# Reading a nanobody interface with an anti-sigma factor antagonist

The starting design was a 124-residue nanobody modelled against helices and adjoining loops of an anti-sigma factor antagonist from Nocardiaceae. Every structure and binding outcome here came from computation, not measurement.

Target sequence: MTVTEPVADFIAHIADQEPPAHTTRYSLDSESYSADYAVLRASGELDMSARVDFVETLDRMATENAHVRVDLSEVSFMYSGVANAIIDNARINDGTVSVFAPTRPVRMILDVLGGGDLVVDQ

Starting nanobody: QVQLVESGGSLVQPGGSLRLSCAASGRTSSVRTMGWFRQAPGKEREFVAAIIWSDGSTNYADSAKGRFTLSRDNTKNTVYLQMNSLKPDDTAVYYCAAGFQKILSPEERYYKYWGQGTQVTVSS

In silico complex, binder last:
């Protein structure tokens, strides 16, 4: 086997071949509102296993769109590494990333890590 | 949305110089990086140089370092590639590219908009 990457970012074919014990505790969905504006909707538990998938998804969306809104309204838990990934992307790209974080636990993590200014009301 | 038009490609002798221009129009306020790529016949397109629109930071492929200079004119929404000491190996179609991320990347995936290309031929 020459492939050594984790299955977190792999195609559905790999997931179809894995033991039944594998479960995904989160989902990431992209939605375009216009040619240059998109929303990354996340749900579930964004734990350590979600970090690479989240980073790559956000990076791709920020490459394809002038503005990306990260909707965390359905997120029940967010690992600090995912929060840092959001903040890092937003700082590199002059604030093209905004965050909708209406729940207190998620908002508190963003505030503690210095990302509170990214949070929008809707 | 963003349109890129290259100009300045021509036939030059080895050792000569040429200046390429790329004018951006349309909704350019979201463009953060401009780059140049080139493609010789029968070869894959390769990175030449990139510049951050806001601060002028640059990155050059090894083949371009010391010979090519990328600069910008914000008042004209234009970037320039000054090419000196040209060699036959520099013969290619040169493409201007633009991206939304403030990243000096050699990877094409970071560039959403592309020009139609301008031909540079270095031959005696």
């Amino acid at each position: 086997m020459t492939v050594t990457e984790p299955v977190a970012d792999f195609i559905a074919h790999i997931a179809d071949q894995e033991p039944p014990a594998h479960t995904t505790r989160y989902s990431l969905d992209s939605e375009s509102y216009s040619a240059d504006y998109a929303v990354l909707r996340a749900s579930g538990e964004l734990d350590m296993s979600a970090r690479v998938d989240f980073v790559e998804t956000l990076d791709r969306m920020a490459t394809e769109n002038a503005h990306v809104r990260v909707d965390l309204s359905e997120v029940s838990f967010m690992y600090s590494g995912v929060a840092n990934a959001i903040i890092d992307n937003a700082r590199i790209n002059d604030g093209t990333v905004s965050v909708f974080a209406p729940t207190r636990p998620v908002r508190m993590i963003l505030d503690v890590l210095g990302g509170g200014d990214l949070v929008v009301d809707q | 949305q963003v349109q890129l038009v290259e100009s300045g490609g021509s036939l030059v002798q080895p050792g000569g110089s040429l200046r390429l221009s790329c004018a951006a129009s349309g909704r350019t306020s979201s463009v953060r990086t401009m780059g140049w790529f080139r493609q010789a016949p029968g070869k894959e397109r390769e990175f030449v140089a990139a510049i951050i629109w806001s601060d002028g930071s640059t990155n050059y492929a090894d083949s371009a370092k010391g010979r090519f200079t990328l600069s910008r004119d914000n008042t004209k929404n234009t970037v320039y590639l000054q090419m000196n000491s040209l060699k036959p190996d520099d013969t290619a179609v040169y493409y201007c590219a633009a991206g939304f991320q403030k990243i000096l990347s050699p990877e094409e995936r970071y560039y959403k908009y592309w020009g139609q290309g301008t031909q540079v031929t270095v031959s005696s």

Residues are numbered sequentially along each chain, without an antibody numbering scheme. The binder's CDR3 loop supplied most of the interface. Its Phe100 rested on target Glu64, Asn65 and Ala66, while Gln101 hydrogen-bonded to target Asp59, Thr63 and Asn93. Binder Lys102, Arg109 and Lys112 formed salt bridges with target Asp94, Asp59 and Asp36, respectively. CDR1 contributed through Ser30 and Arg32.

Each candidate was built from, and compared with, the best design so far, called the template.

## CDR3 and the acidic surface

The binder was altered by p.Arg109Tyr and p.Tyr113Asp, and its predicted grip loosened greatly. Arg109 had paired with target Asp59, and Tyr113 had hydrogen-bonded to target Asp36. The candidate could not be placed reliably. Removing a positive charge and adding a negative one probably suited this acidic surface poorly.

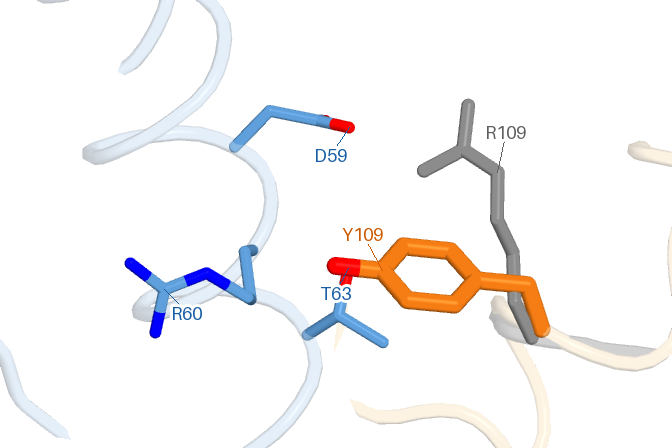
Substitution p.Arg109Tyr is overlaid on the template's pose near target Asp59, Arg60 and Thr63, with the old side chain gray, the new orange and the target's residues blue. Here and below, any dashes link polar atoms that lie close in one sampled model; only those that persist from model to model count as bonds in the text.

The computed verdict on p.Gln101Val with p.Lys102His was sharply reduced binding. Valine's side chain cannot reproduce glutamine's hydrogen bonds, and mostly neutral histidine is a poor replacement for lysine opposite target Asp94. Either could have mattered, but no dependable pose emerged.

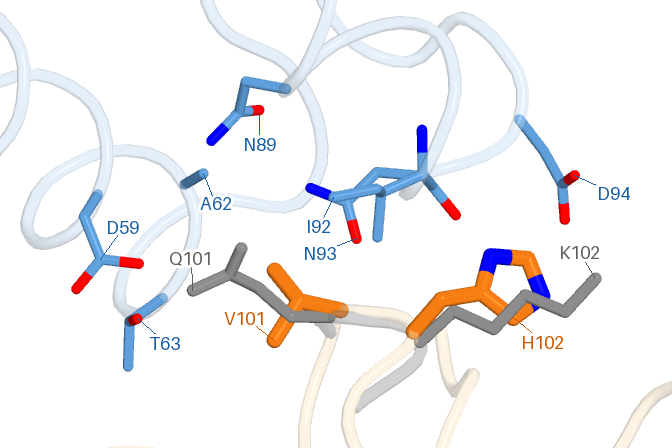
Substitutions p.Gln101Val and p.Lys102His are overlaid on the template's pose near target Asp59, Thr63, Asn93 and Asp94.

On its own, p.Phe100Arg was predicted to weaken binding severely. The aromatic ring had lain against target Glu64, Asn65 and Ala66, whereas arginine left the binder's placement uncertain. Despite the acidic neighborhood, this site apparently valued the ring's fit above a positive charge.

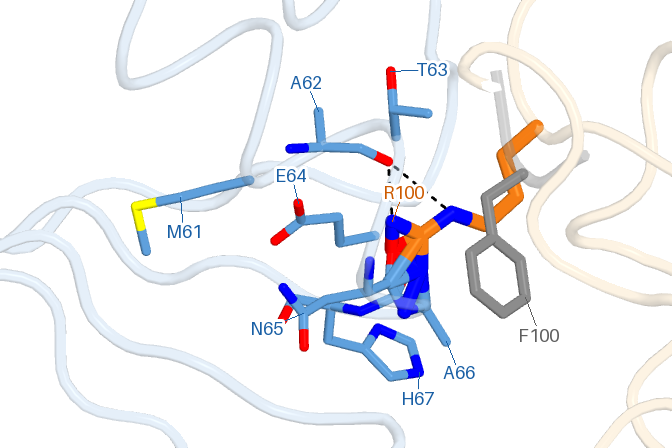
Substitution p.Phe100Arg appears beside target Glu64, Asn65 and Ala66.

## CDR1 and the contacts with target Asp59

The modelled grip of the candidate carrying p.Arg32Thr and p.Tyr110Phe loosened. Arg32 had reached the backbone of target Asn93 and touched Thr96, while Tyr110 had hydrogen-bonded to target Asp59. Threonine is shorter and phenylalanine lacks the hydroxyl, though the new pose was too uncertain to confirm either explanation.

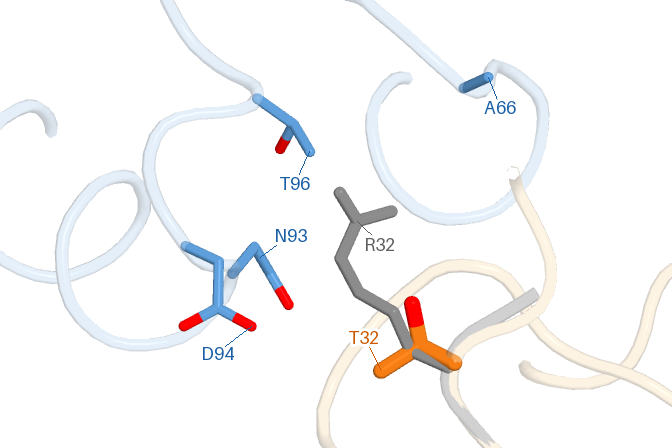
Substitution p.Arg32Thr is overlaid on the template's pose near target Asn93, Asp94 and Thr96.

Once p.Arg32Asp and p.Arg109Asn were in the sequence, expected affinity was much lower. No convincing pose remained. The pair removed the charge that had engaged target Asp59 and introduced a carboxylate near target Asp94, plausibly exchanging attraction for repulsion.

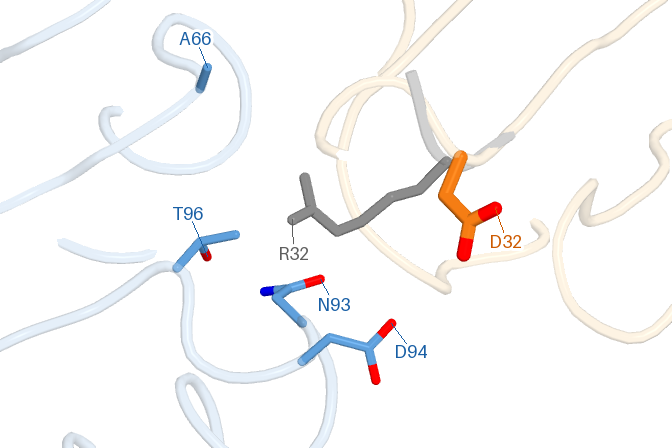
Substitution p.Arg32Asp is overlaid on the template's pose near target Asn93, Asp94 and Thr96.

## The center of the CDR3 contact

The prediction flagged p.Phe100Thr with p.Gln101Tyr as far lower in affinity. Threonine offered less surface for the target loop around Asn65, while tyrosine put a rigid ring where glutamine had bonded to target Asp59, Thr63 and Asn93. Both were plausible liabilities in a complex that could not be modelled reliably.

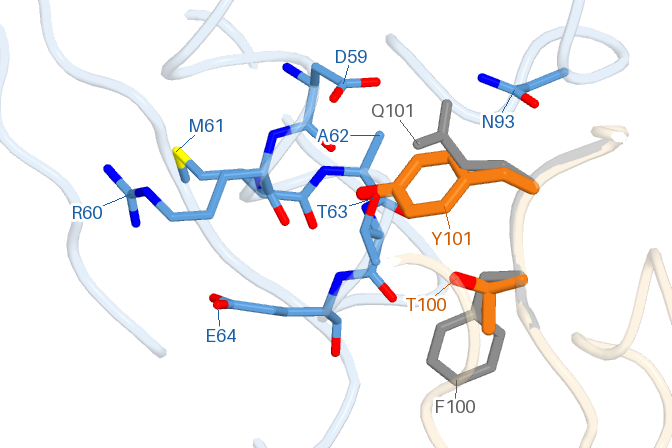
Substitutions p.Phe100Thr and p.Gln101Tyr are overlaid on the template's pose near target Asp59, Thr63, Glu64 and Asn93.

The binder received p.Phe100Gln and p.Tyr110Asn, and its computed hold became much weaker. Polar amides replaced the rings that had met target Ala66 and Asp59, respectively. Lost packing and shorter reach were possible causes, although the new contacts could not be established.

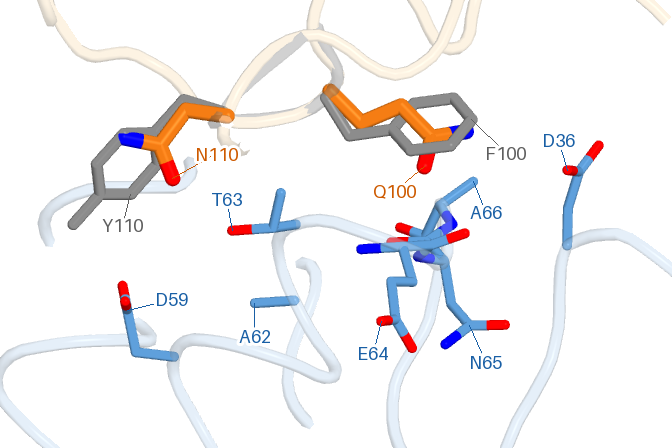
Substitutions p.Phe100Gln and p.Tyr110Asn are overlaid on the template's pose near target Asp59, Glu64, Asn65 and Ala66.

For p.Gln101Arg with p.Ile103Ser, the verdict was improved predicted binding. Arg101 exchanged glutamine's hydrogen bonds for a salt bridge with target Asp59 and packing against target Ile92. Binder Tyr110 lost its bond to Asp59, and Arg32 switched from the backbone of target Asn93 to that of Asp94. Position 103 made no consistent contact before or after, so arginine's reach offered the more visible explanation, but neither substitution was isolated. Both entered the template.

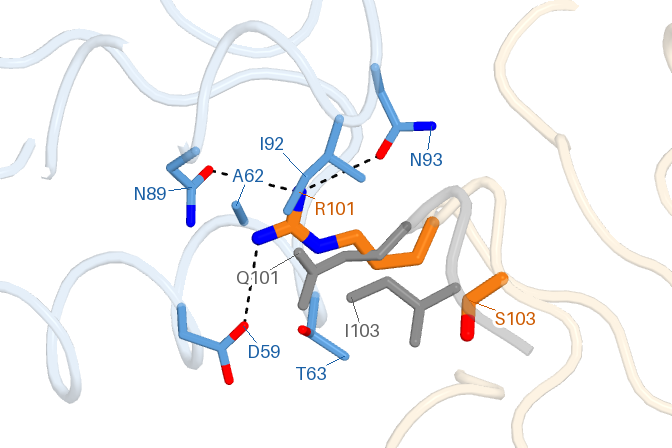
Substitutions p.Gln101Arg and p.Ile103Ser appear with target Asp59, Thr63, Ile92 and Asn93.

## Around target Ala66 and Asn93

Together, p.Arg32Leu and p.Phe100Tyr weakened predicted binding. Leucine touched target Asn93 and Asp94 but lacked arginine's hydrogen bonds to Thr96 and the Asp94 backbone. Tyrosine kept the ring's packing, which in this template included target Asp36, and added a hydrogen bond to that residue. An added bond thus did not guarantee a better candidate.

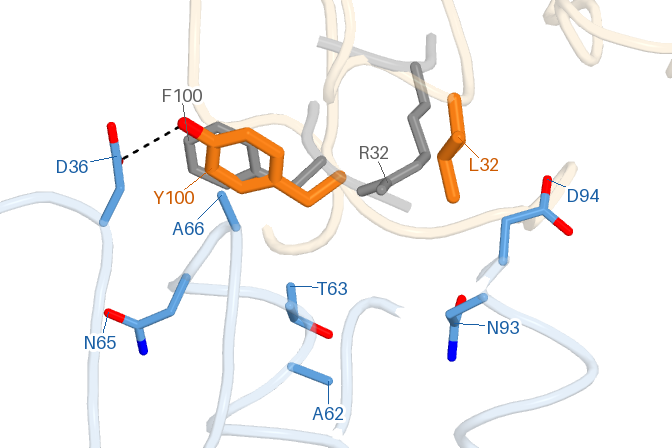
Substitutions p.Arg32Leu and p.Phe100Tyr appear with target Asp36, Ala66, Asn93 and Asp94.

The predicted grip of the p.Ser30Thr and p.Phe100His candidate slackened. Threonine touched target Ala66 as serine had, while histidine retained target Asn65 and Ala66 but lost Asp36 and Glu64. The smaller ring may have cost more than was gained elsewhere, including a salt bridge from binder Arg27 to target Asp36.

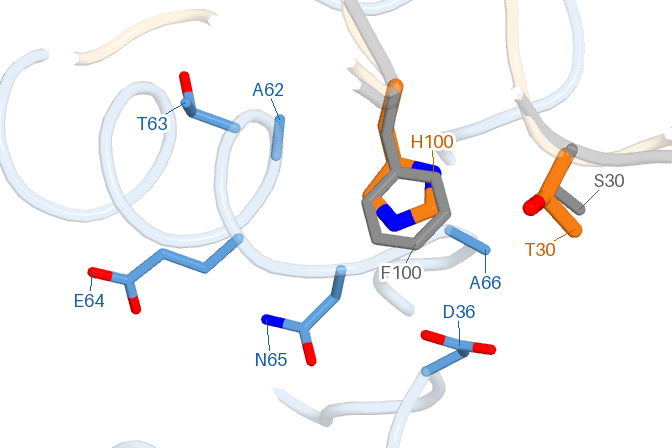
Substitutions p.Ser30Thr and p.Phe100His appear with target Asp36, Glu64, Asn65 and Ala66.

Once p.Ser30Asp was in place, computed affinity was higher, and the substitution joined the template. Aspartate lay against target Ala66 just as serine had, while binder Arg32 lost its hydrogen bond to target Thr96. These contacts did not explain the gain.

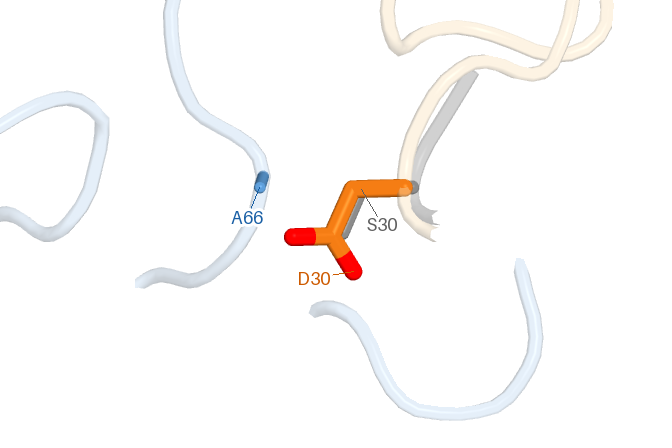
Substitution p.Ser30Asp appears beside target Ala66.

Assessment of p.Arg32Trp showed predicted affinity steeply down. Arginine had bonded to the backbone of target Asp94, whereas tryptophan found no lasting contact. Its bulky ring system may have fitted poorly, and new contacts between binder Arg101 and target Asn93 did not compensate.

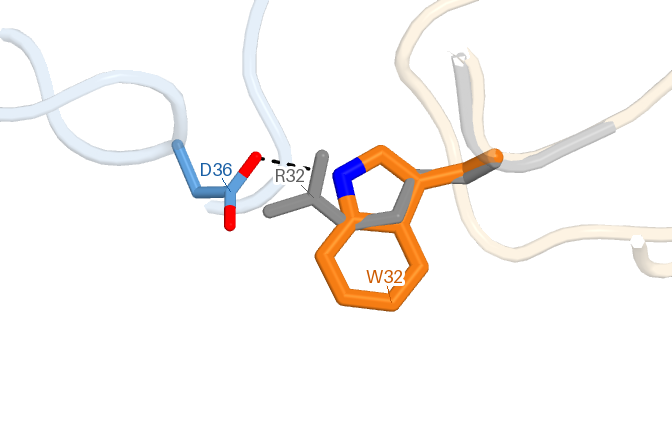
Substitution p.Arg32Trp appears with target Asp36, with the template overlaid on the candidate's pose.

The binder was changed by p.Arg32His and p.Tyr110Met, which tightened its modelled grip. Histidine rested against target Asn93 instead of bonding to the Asp94 backbone, and methionine preserved the packing against target Thr63. Binder Arg101 gave up its salt bridge with target Asp59 but gained contact with Thr63 and a hydrogen bond to the Asn89 backbone. The benefit may have come from that rearrangement, and both substitutions were carried forward.

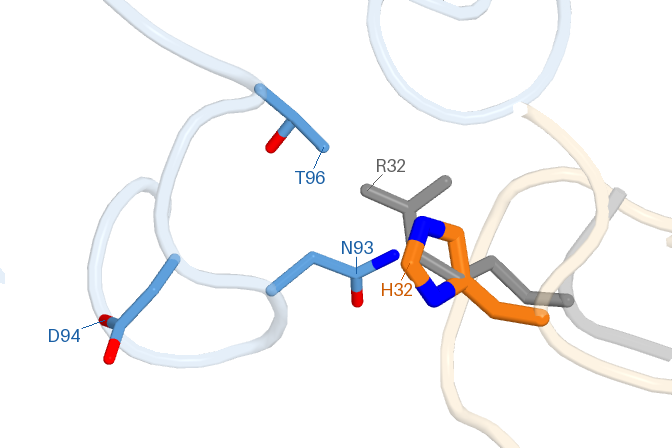
Substitution p.Arg32His appears beside target Asn93, Asp94 and Thr96.

## The CDR3 core and its flanks

The verdict on p.Phe100Leu with p.Arg101Asn was much poorer predicted binding. Phe100 had covered target Asp36 and Glu64 through Ala66, and Arg101 had stretched from target Ala62 and Thr63 to Asn89 and Ile92. The smaller replacements probably could not span these surfaces, though no trustworthy pose was obtained.

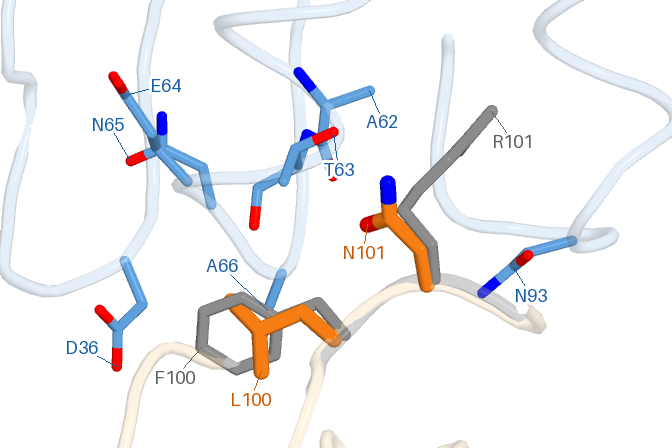
Substitutions p.Phe100Leu and p.Arg101Asn are overlaid on the template's pose near target Asp36, Thr63, Ala66 and Asn93.

By itself, p.Gly99Arg greatly weakened computed binding. Glycine had made no persistent target contact, and the candidate had no reliable placement, so contacts gave no explanation. Glycine may have allowed a loop shape or close approach that arginine prevented.

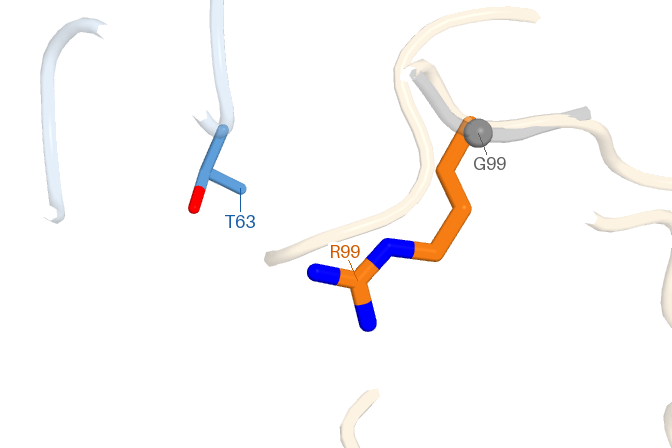
Substitution p.Gly99Arg is overlaid on the template's pose near target Thr63.

The expected grip of the p.Phe100Met and p.Lys112Arg candidate loosened drastically. Lys112 had paired with target Asp36 and bonded to the Glu64 backbone, both residues that the Phe100 ring also touched. The new contacts were unresolved. Preserving hydrophobicity and charge was not enough, suggesting that shape mattered at one or both positions.

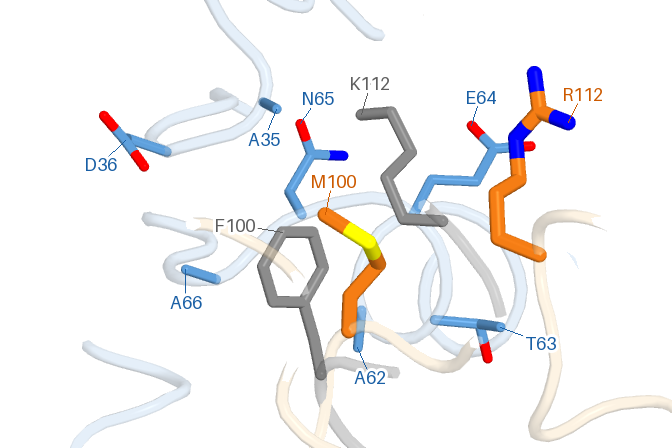
Substitutions p.Phe100Met and p.Lys112Arg appear with target Ala35, Asp36, Glu64 and Ala66.

With p.Asp30Gln and p.Arg109Asn in the sequence, predicted affinity was lower. Glutamine still touched target Ala66, but asparagine lost the salt bridge to target Asp59 and only grazed Thr63. That loss was a plausible cause, although removing the favorable binder Asp30 could also have contributed.

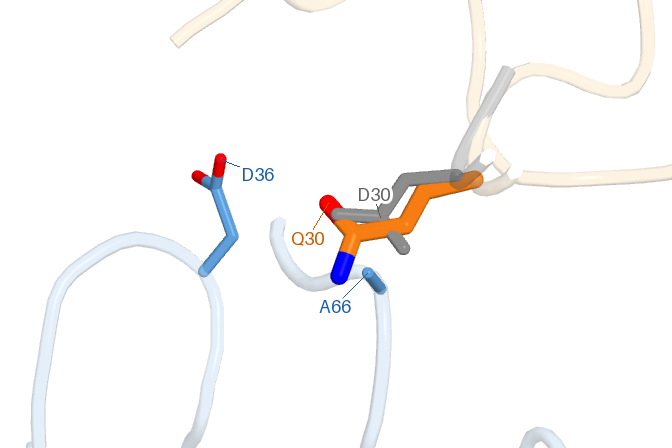
Substitution p.Asp30Gln appears with target Asp36 and Ala66.

## The interface as a whole

The best design combined p.Ser30Asp, p.Arg32His, p.Gln101Arg, p.Ile103Ser and p.Tyr110Met. Its predicted binding was far better than that of the starting nanobody, and its interface was modelled with confidence.

Best design: QVQLVESGGSLVQPGGSLRLSCAASGRTSDVHTMGWFRQAPGKEREFVAAIIWSDGSTNYADSAKGRFTLSRDNTKNTVYLQMNSLKPDDTAVYYCAAGFRKSLSPEERMYKYWGQGTQVTVSS

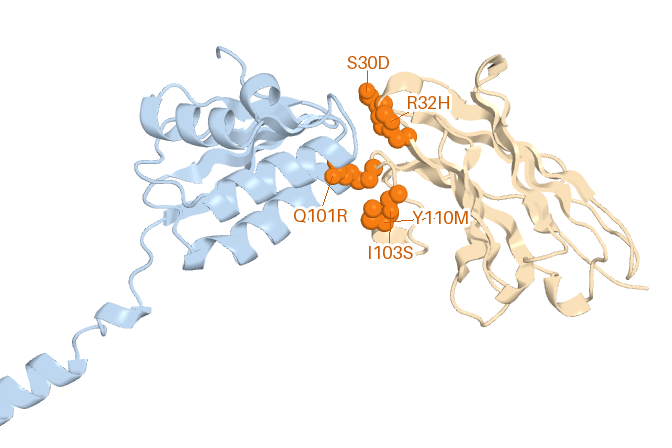
The final complex is shown with the target pale blue, the binder pale orange and the side chains that differ from the start as orange spheres.

The predictions favored a binder centered on Phe100, a flat, nonpolar ring against target Asp36 and Glu64 through Ala66, and on Arg101, long enough to reach target Asn89 and Ile92. Every candidate that replaced Phe100 fared worse, although only arginine was tested there alone.

Around this core, the favored design met target acids with positive or hydrogen-bonding side chains: Arg109 for target Asp59, and Lys112 and Tyr113 for target Asp36. The backbones of binder Phe100 and Lys102 bonded to target Asn93. At the binder's edges, the predictions preferred aspartate over serine at 30, and histidine at 32 together with flexible, nonpolar methionine at 110.

The clearest things to avoid were arginine at binder position 99 or 100 and tryptophan at 32. With less certainty, because the substitutions came in pairs, the predictions also argued against short side chains at 101, losing the positive charge at 109, and placing an acid at 32 or 113, close to the target's own carboxylates.